# An antibody Fv against acyl carrier protein

The target is acyl carrier protein: MDIFEKVKQIIVDQLGVDEEEVTMETSFEDLNADSLDIVELIMALEEEFELEIPDEDAEKITTVADAVEYIKNRV

The starting antibody Fv is: VH: EVQLQQSGPELVKPGASVKMSCKASGYTFTDSNIHWNKQSHGKSLEWIGYIKPKIGLTGYNHKFKGKATLTVDKSSSTAYMDVRTLTSEDSAVYYCGRADDPPIAYWGQGTTLTVSS VL: DVLMTQTPLSLPVSLGDQASISCRSSQTSLTYNGESLLEWYLQKPGQSPKLLIYKASNRYSGVPDRFSGSGSGTDFTLKISRVEAEDLGVYYCFQYSRGGMTFGGGTKLEIK

Predicted starting complex, target first:
Amino acid sequence: MDIFEKVKQIIVDQLGVDEEEVTMETSFEDLNADSLDIVELIMALEEEFELEIPDEDAEKITTVADAVEYIKNRV
Amino acid sequence: EVQLQQSGPELVKPGASVKMSCKASGYTFTDSNIHWNKQSHGKSLEWIGYIKPKIGLTGYNHKFKGKATLTVDKSSSTAYMDVRTLTSEDSAVYYCGRADDPPIAYWGQGTTLTVSS
Amino acid sequence: DVLMTQTPLSLPVSLGDQASISCRSSQTSLTYNGESLLEWYLQKPGQSPKLLIYKASNRYSGVPDRFSGSGSGTDFTLKISRVEAEDLGVYYCFQYSRGGMTFGGGTKLEIK
Repeated sequence: MDIFEKVKQIIVDQLGVDEEEVTMETSFEDLNADSLDIVELIMALEEEFELEIPDEDAEKITTVADAVEYIKNRV
Repeated sequence: EVQLQQSGPELVKPGASVKMSCKASGYTFTDSNIHWNKQSHGKSLEWIGYIKPKIGLTGYNHKFKGKATLTVDKSSSTAYMDVRTLTSEDSAVYYCGRADDPPIAYWGQGTTLTVSS
Repeated sequence: DVLMTQTPLSLPVSLGDQASISCRSSQTSLTYNGESLLEWYLQKPGQSPKLLIYKASNRYSGVPDRFSGSGSGTDFTLKISRVEAEDLGVYYCFQYSRGGMTFGGGTKLEIK
């Protein structure tokens, strides 16, 4: 499963959105994610990809594409 | 107006289970997480867990895993907490609360549970 | 397990005094947009808790500006610039950390 598909699955599982709502251009705001949802998504991404995402980097991750690009550069 | 109306007081025997409810109104029930908190008489608040009503996803304080079970009924906009294998240590006031990005900005009035022989 | 320590346990004041309440955690708070996920609640006798401060320093809607929060990481402070009778009760901090969500033990603000 490629990085986008793994990230999409985490978002679907954590937010309960439809897979069709999750594209590279989708923002977490578009999905009605609140501050805790975002923190939990970041922690789930860290676990899945065995990464550490510093707070300053996490705050720049606002779209699905941001998350995918961040991960691609570090795996 | 956001309101959380909790079920009335419960008096139960040790070893039983109890299911208490939290009926939400004044907002779209599936848009916000519901938290549950415990307060034993004269003591601090303890966080029990939360549920995402849209999908039924739950997170629990380790101390309450296996003890409390959180569920929702979307059709009635009601959250439930089932507390099993009751002991006197479970006697407390239990609060539900609606998260408002992220804090628990709206609290129910509390349900008093008394576990007594 | 996260250990949350609030000090003092009891804080006797005269009306009009400044009050300061400390919350220290064994775990660093999670952050969102550079803000620590740490909240302050007031519980008056016989009432449900009420939100005062979220993300360490943001006053919730309708909370008087005499309340201010500060701190980051593991150490947080709530200040009340001039205590009024309606401020009396028990204050709780609530932290989001990798160790879970945790309330402090409470600080009772009471009249001398």

The site is an acidic, largely helical face of the target. Its centre runs from Ser35 to Glu46, where hydrophobic Leu36, Ile38, Val39 and Met43 sit among carboxylates. The heavy chain covers the side with Gln14 to Gly16, Asp34, Asp37 and Glu40, while the light chain reaches across to Asp55 and Glu59.

Antibody residues carry the prefix H: or L: and are numbered sequentially along each chain; unprefixed residues belong to the target. All structures here are modelled, and every statement about binding is a prediction from them rather than a measurement. Each variant is built on the current lead, initially the starting Fv, and its edits carry forward only if it outranks that lead.

## Polar contacts and the Leu36 patch

The first variant combines H:K52Y with L:R98K and is a far poorer predicted binder. In the current lead, H:Lys52 of CDR-H2 forms salt bridges with Asp37 and Glu40 and a hydrogen bond to the Gln14 backbone. L:Arg98 of CDR-L3 lies against Met43 and pairs with Glu46. Tyrosine removes one charge and lysine shortens the reach of the other, but the variant cannot be placed reliably, so these explanations are inferences.

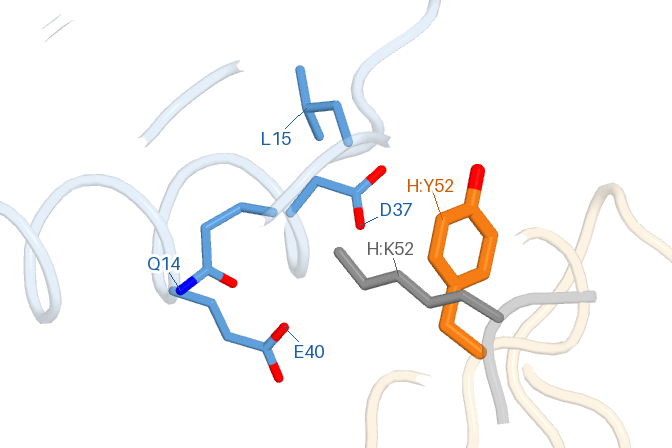
H:K52Y beside Gln14, Leu15, Asp37 and Glu40, with the old side chain gray, the new one orange and target residues blue. Only one of the repeated predictions is pictured each time, with dashes for its possible hydrogen bonds; the description keeps to bonds found in a majority of the models.

H:K54N with H:D101L gives a large predicted loss. H:Lys54 only grazes Leu15 and Gly16, whereas H:Asp101 of CDR-H3 hydrogen-bonds to Ser35 and its backbone, uncomfortably near the like charge of Asp34. Leucine removes that repulsion but may be too bulky for this polar spot. No dependable pose emerges.

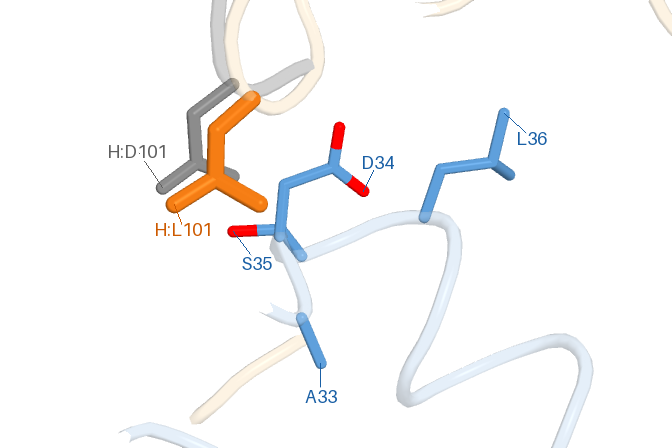
H:D101L laid onto the earlier pose, near Ala33, Asp34, Ser35 and Leu36.

With H:Y50T and H:P102G, the Fv is predicted to bind worse. Threonine is probably too short to reproduce the hydrogen bond from H:Tyr50 to Glu40. Glycine may also loosen CDR-H3, where H:Pro102 brushes Ser35 and Leu36. The binding geometry is left uncertain.

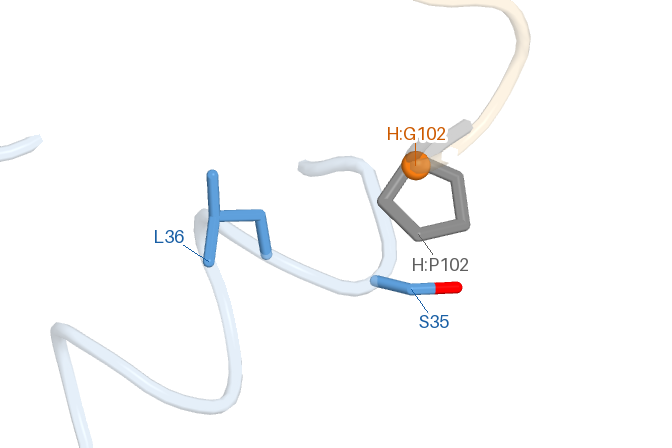
H:P102G next to Ser35 and Leu36.

Pairing H:L57V with L:Y96D is predicted to be harmful. H:Leu57 of CDR-H2 hardly reaches Gln14, but L:Tyr96 of CDR-L3 rests against Leu36. The model finds no convincing arrangement, plausibly because aspartate trades that aromatic cover for a negative charge facing an acidic protein.

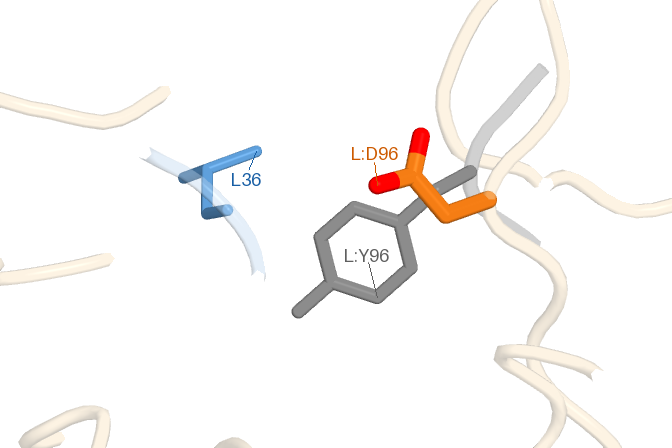
L:Y96D facing Leu36.

H:L57I and L:Y32F together are predicted to be harmless, with no advantage over the current lead. H:Ile57 skims Asp13 through Gly16, and L:Phe32 of CDR-L1 keeps the tyrosine's contacts with Ser35, Ile38 and Val39, suggesting that the hydroxyl is dispensable here. Elsewhere, L:Lys55 loses its hydrogen bond to Ser35.

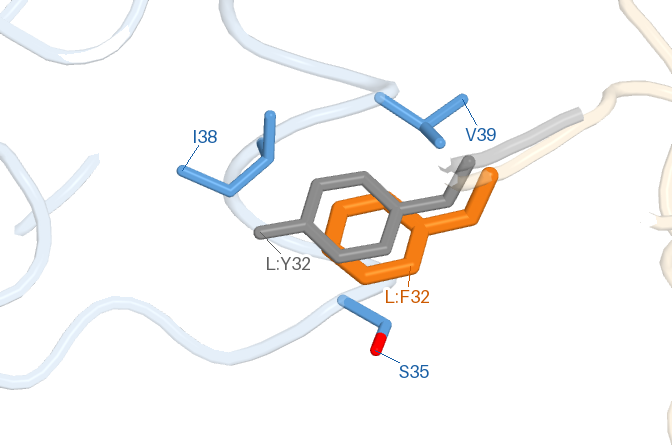
L:Y32F against Ser35, Ile38 and Val39.

## CDR-H2, CDR-H3 and the acidic surface

A variant carrying H:K52M and H:L57W is less likely to bind, by the model. Methionine has roughly the length of lysine but cannot pair with Asp37 or Glu40, and tryptophan adds bulk near Gln14. Without a trustworthy pose, either could be responsible.

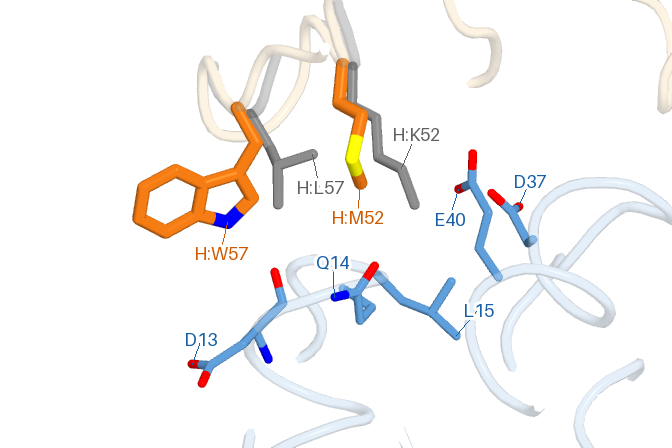
H:K52M and H:L57W laid onto the earlier pose, with Asp13, Gln14, Leu15, Asp37 and Glu40.

H:Y50V plus H:D101E is predicted to bind much worse, and its position on the target is unresolved. Valine cannot hydrogen-bond to Glu40. Glutamate keeps the negative charge near Asp34 while lengthening a side chain that already reaches Ser35, which may crowd the interface.

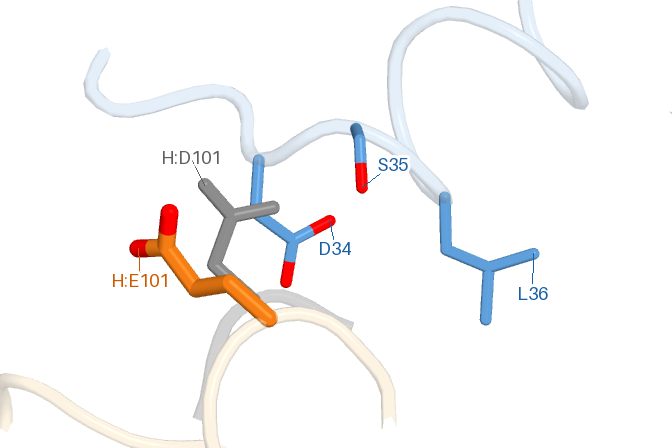
H:D101E beside Asp34, Ser35 and Leu36.

H:D101E appears again with L:Y96R, and the result is a large predicted loss. Arginine might seem suited to an acidic target, but the tyrosine it replaces faces hydrophobic Leu36. With no reliable structure, that mismatch cannot be separated from the effect of the glutamate.

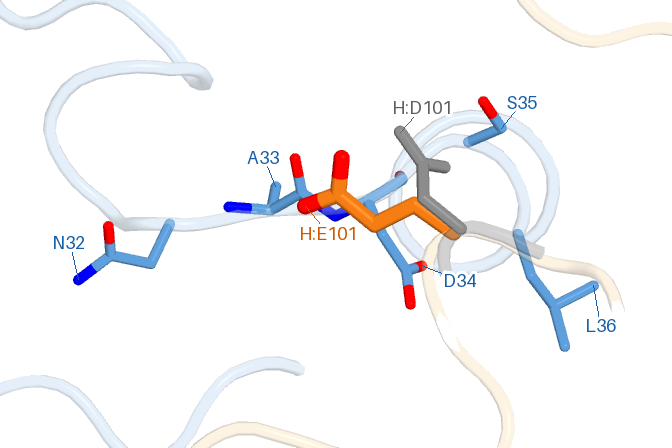
H:D101E laid onto the earlier pose, alongside the stretch from Asn32 to Leu36.

H:I55F with L:G34N leaves predicted binding about the same, so the current lead stays. In CDR-H2, H:Ile55 lies against Leu15 and Gly16; phenylalanine instead spreads over Gly16, Val17, Asp18 and Glu21, and H:Leu57 takes up Leu15. In CDR-L1, the backbone hydrogen bond from L:Gly34 to Glu59 gives way to a faint contact with Asp55. H:Lys52 lets go of Gln14 and Glu40 but keeps Asp37. The gains and losses seem to cancel.

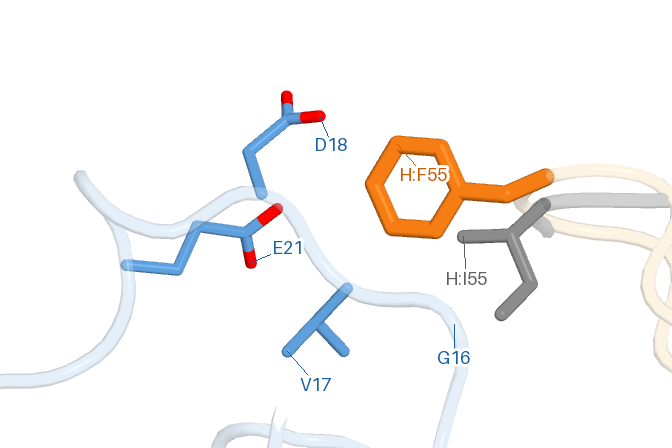
H:I55F with the old binder laid onto the new pose, near Gly16, Val17, Asp18 and Glu21.

The combination of H:K52Y and L:Y32M is far less likely to bind, by the model, and has no well-defined pose. The lysine's salt bridges are again forfeited, while a flexible methionine replaces the flat ring over Ser35, Ile38 and Val39.

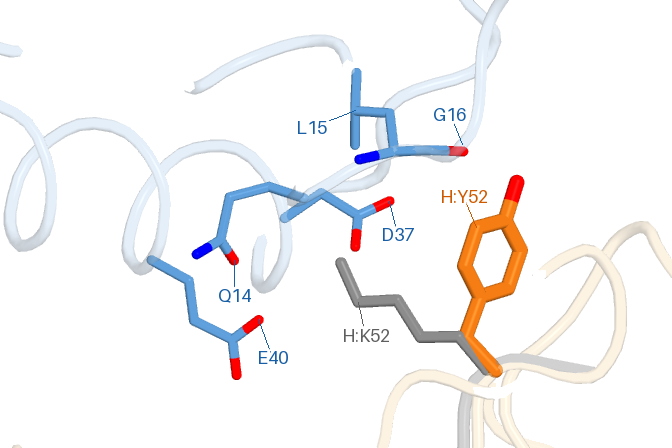
H:K52Y laid onto the earlier pose, with Gln14, Leu15, Gly16, Asp37 and Glu40.

## The light-chain loops and H:Lys52

L:L37V with L:Y96R makes a much poorer predicted binder. L:Leu37 of CDR-L1 has only a marginal contact with Val39, so suspicion falls more on the charge introduced beside Leu36. The model cannot settle on a complex to confirm this.

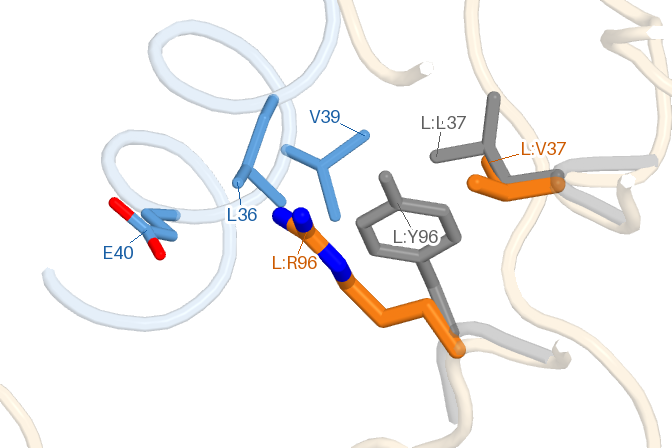
L:Y96R and L:L37V laid onto the earlier pose, by Leu36, Val39 and Glu40.

Introducing H:K52L and L:R98T is predicted to be very harmful. Neutral residues replace both the partner of Asp37 and Glu40 and the partner of Glu46, and threonine offers less surface to Met43. Weaker electrostatic anchoring could explain why no clear pose is found.

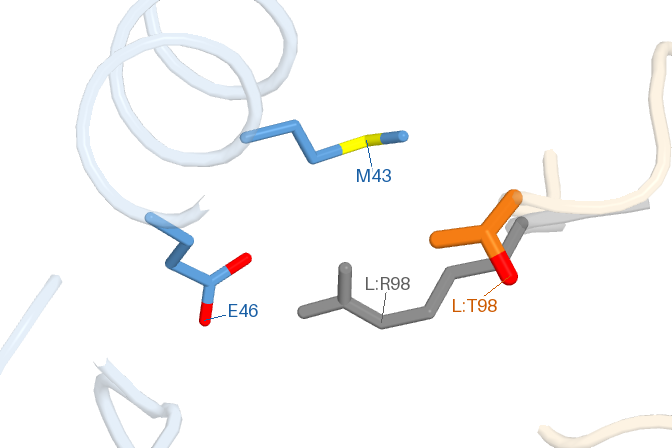
L:R98T laid onto the earlier pose, opposite Met43 and Glu46.

For H:K52T with L:K55N, the prediction is much worse binding, with uncertain placement. Besides the heavy-chain salt bridges, this pair gives up the CDR-L2 lysine that hydrogen-bonds to Ser35. Both replacements are polar, but they are short and uncharged.

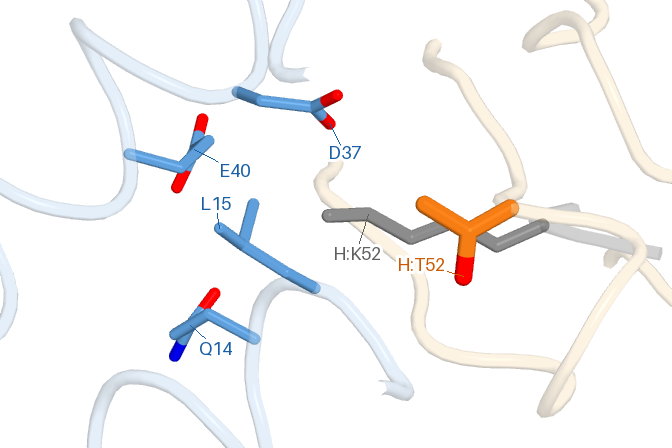
H:K52T near Gln14, Leu15, Asp37 and Glu40.

L:K55S and L:R98Q bring a large predicted loss, even with H:Lys52 intact. Serine may fall short of Ser35, and glutamine can hydrogen-bond to Glu46 but cannot form a salt bridge. No firm pose results, which is consistent with positive charge mattering on the light chain too.

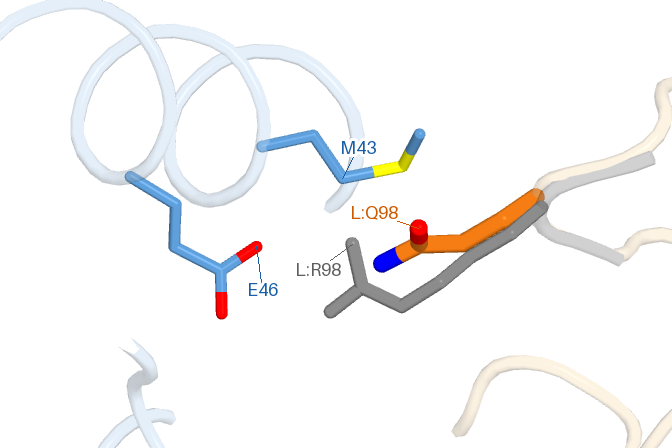
L:R98Q laid onto the earlier pose, opposite Met43 and Glu46.

The variant with H:K52N and L:T31Y is a far poorer predicted binder and cannot be positioned with confidence. L:Thr31 of CDR-L1 sits against Asp55 and hydrogen-bonds to it, a fit that tyrosine may overshoot. Asparagine joins the aromatic, aliphatic and polar replacements of H:Lys52 seen in poorer predicted binders, though each comes with a second edit.

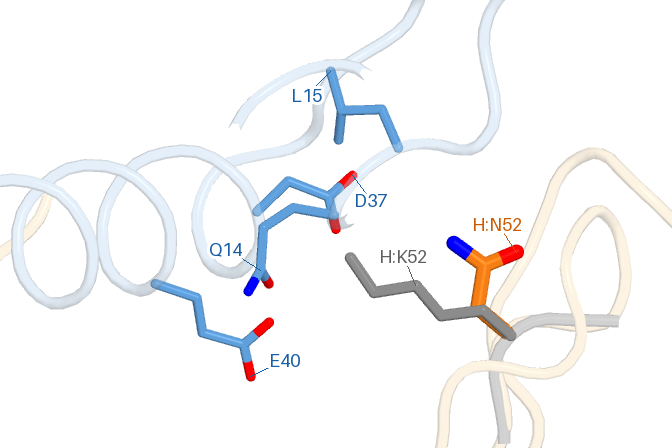
H:K52N laid onto the earlier pose, with Gln14, Leu15, Asp37 and Glu40.

## The central helix and its flanks

H:L57K with H:P102I gives a predicted gain and becomes the current lead. Where leucine scarcely met Gln14, H:Lys57 forms a salt bridge with Glu40. H:Lys52 releases Glu40 and the Gln14 backbone and now pairs with Asp34 as well as Asp37, while H:Asp101 eases away from Asp34 but still feels its charge. H:Ile102 turns the proline's glancing contact with Ser35 and Leu36 into real packing. Better charge pairing and a fuller fit could both contribute.

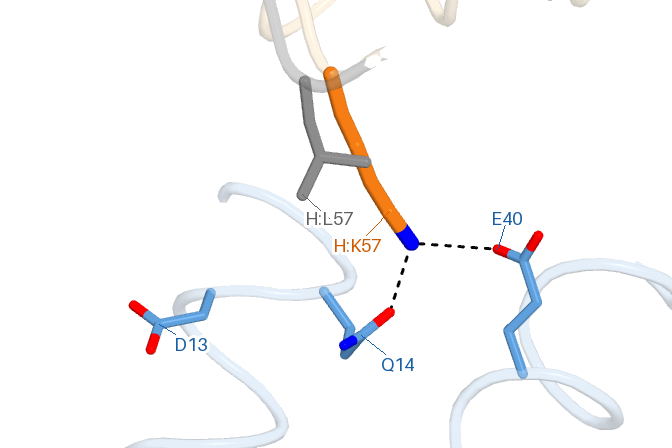
H:L57K with Asp13, Gln14 and Glu40.

On this background, L:L30F with L:M101Y is predicted to bind worse, and both edits are dropped. L:Phe30 of CDR-L1 covers Val39 and Met43 just as leucine did, but L:Tyr101 of CDR-L3 largely loses the methionine's contact with Leu36. H:Lys52 switches from Asp34 back to Glu40, and L:Tyr96 replaces L:Tyr32 against Val39. A rigid ring may fit around Leu36 less well than a flexible methionine.

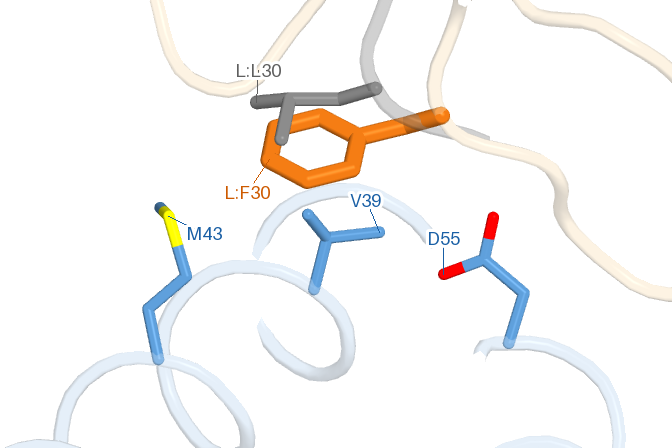
L:L30F near Val39, Met43 and Asp55.

H:D101G with L:L30F is a better predicted binder and becomes the current lead. Glycine gives up the Ser35 hydrogen bonds and only skirts Asn32 to Asp34, but it removes the like charge beside Asp34. The pose shifts, and L:Phe30 lies over Val39 and Ile42 rather than Val39 and Met43. CDR-H1 comes into play: the H:Asp31 backbone hydrogen-bonds to Asn32, and H:Asn33 engages Asp34 and Asp37. H:Lys52 loses its Asp34 salt bridge, and H:Ile102 loses its packing against Ser35 and Leu36.

Since leucine and glutamate at H:101 both appear in much poorer predicted binders, glycine may help by making room as well as by removing charge. Its share cannot be separated from that of the phenylalanine.

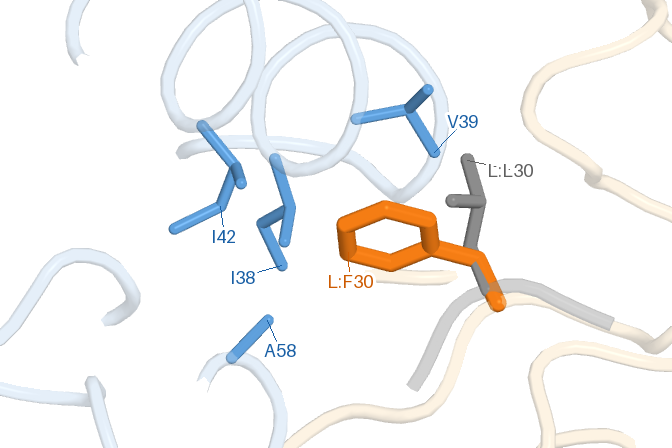
L:L30F with the old binder laid onto the new pose, near Ile38, Val39, Ile42 and Ala58.

## The resulting complex

The best design carries H:L57K, H:D101G, H:P102I and L:L30F. It is predicted to bind far better than the starting Fv, and its interface is modelled with confidence.

Its sequence is: VH: EVQLQQSGPELVKPGASVKMSCKASGYTFTDSNIHWNKQSHGKSLEWIGYIKPKIGKTGYNHKFKGKATLTVDKSSSTAYMDVRTLTSEDSAVYYCGRADGIPIAYWGQGTTLTVSS VL: DVLMTQTPLSLPVSLGDQASISCRSSQTSFTYNGESLLEWYLQKPGQSPKLLIYKASNRYSGVPDRFSGSGSGTDFTLKISRVEAEDLGVYYCFQYSRGGMTFGGGTKLEIK

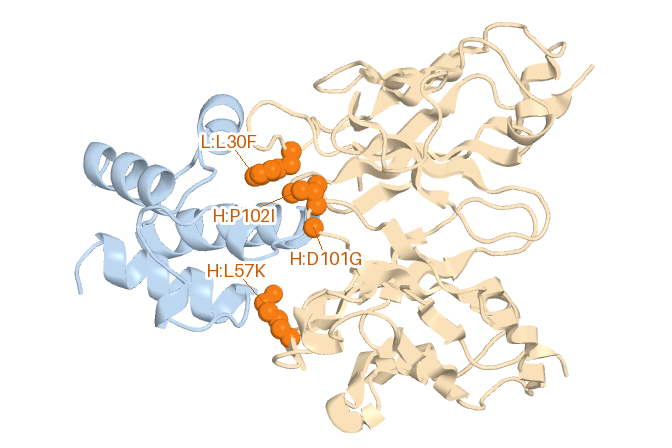
The whole final complex, with the target pale blue, the binder pale orange and side chains that differ from the start as orange spheres.

## What this target wants

The predictions favor long, positively charged side chains aimed at particular carboxylates. In the final model, H:Lys52 pairs with Asp37, H:Lys57 with Glu40, and L:Arg98 with Glu46 and Asp55. Neutral hydrogen-bonding groups complete this network: H:Tyr50 meets Glu40, and H:Asn33 and H:His35 meet Asp34.

Between the charges, the models favor hydrophobic cover. Leu36 is surrounded by H:Trp47, H:Tyr50, L:Tyr96 and L:Met101. Aromatic rings at L:30 and L:32 cover Val39, Ile42 and Ile38. In CDR-H3, the favored arrangement is glycine at H:101 followed by H:Ile102, which rests against Glu29 and uses its backbone to hydrogen-bond to Ser35. The edges appear more forgiving, as with phenylalanine at H:55.

The predictions argue against neutralizing H:Lys52, replacing L:Arg98 even with lysine, shrinking H:Tyr50, putting either charge at L:96, swapping L:Met101 for tyrosine, or placing a bulky or acidic side chain at H:101. Because the edits all come in pairs, these are recurring or plausible patterns rather than isolated effects. Overall, the models favor positive charge where it can reach an acid, hydrophobic surface over Leu36 and Val39, and room beside Asp34.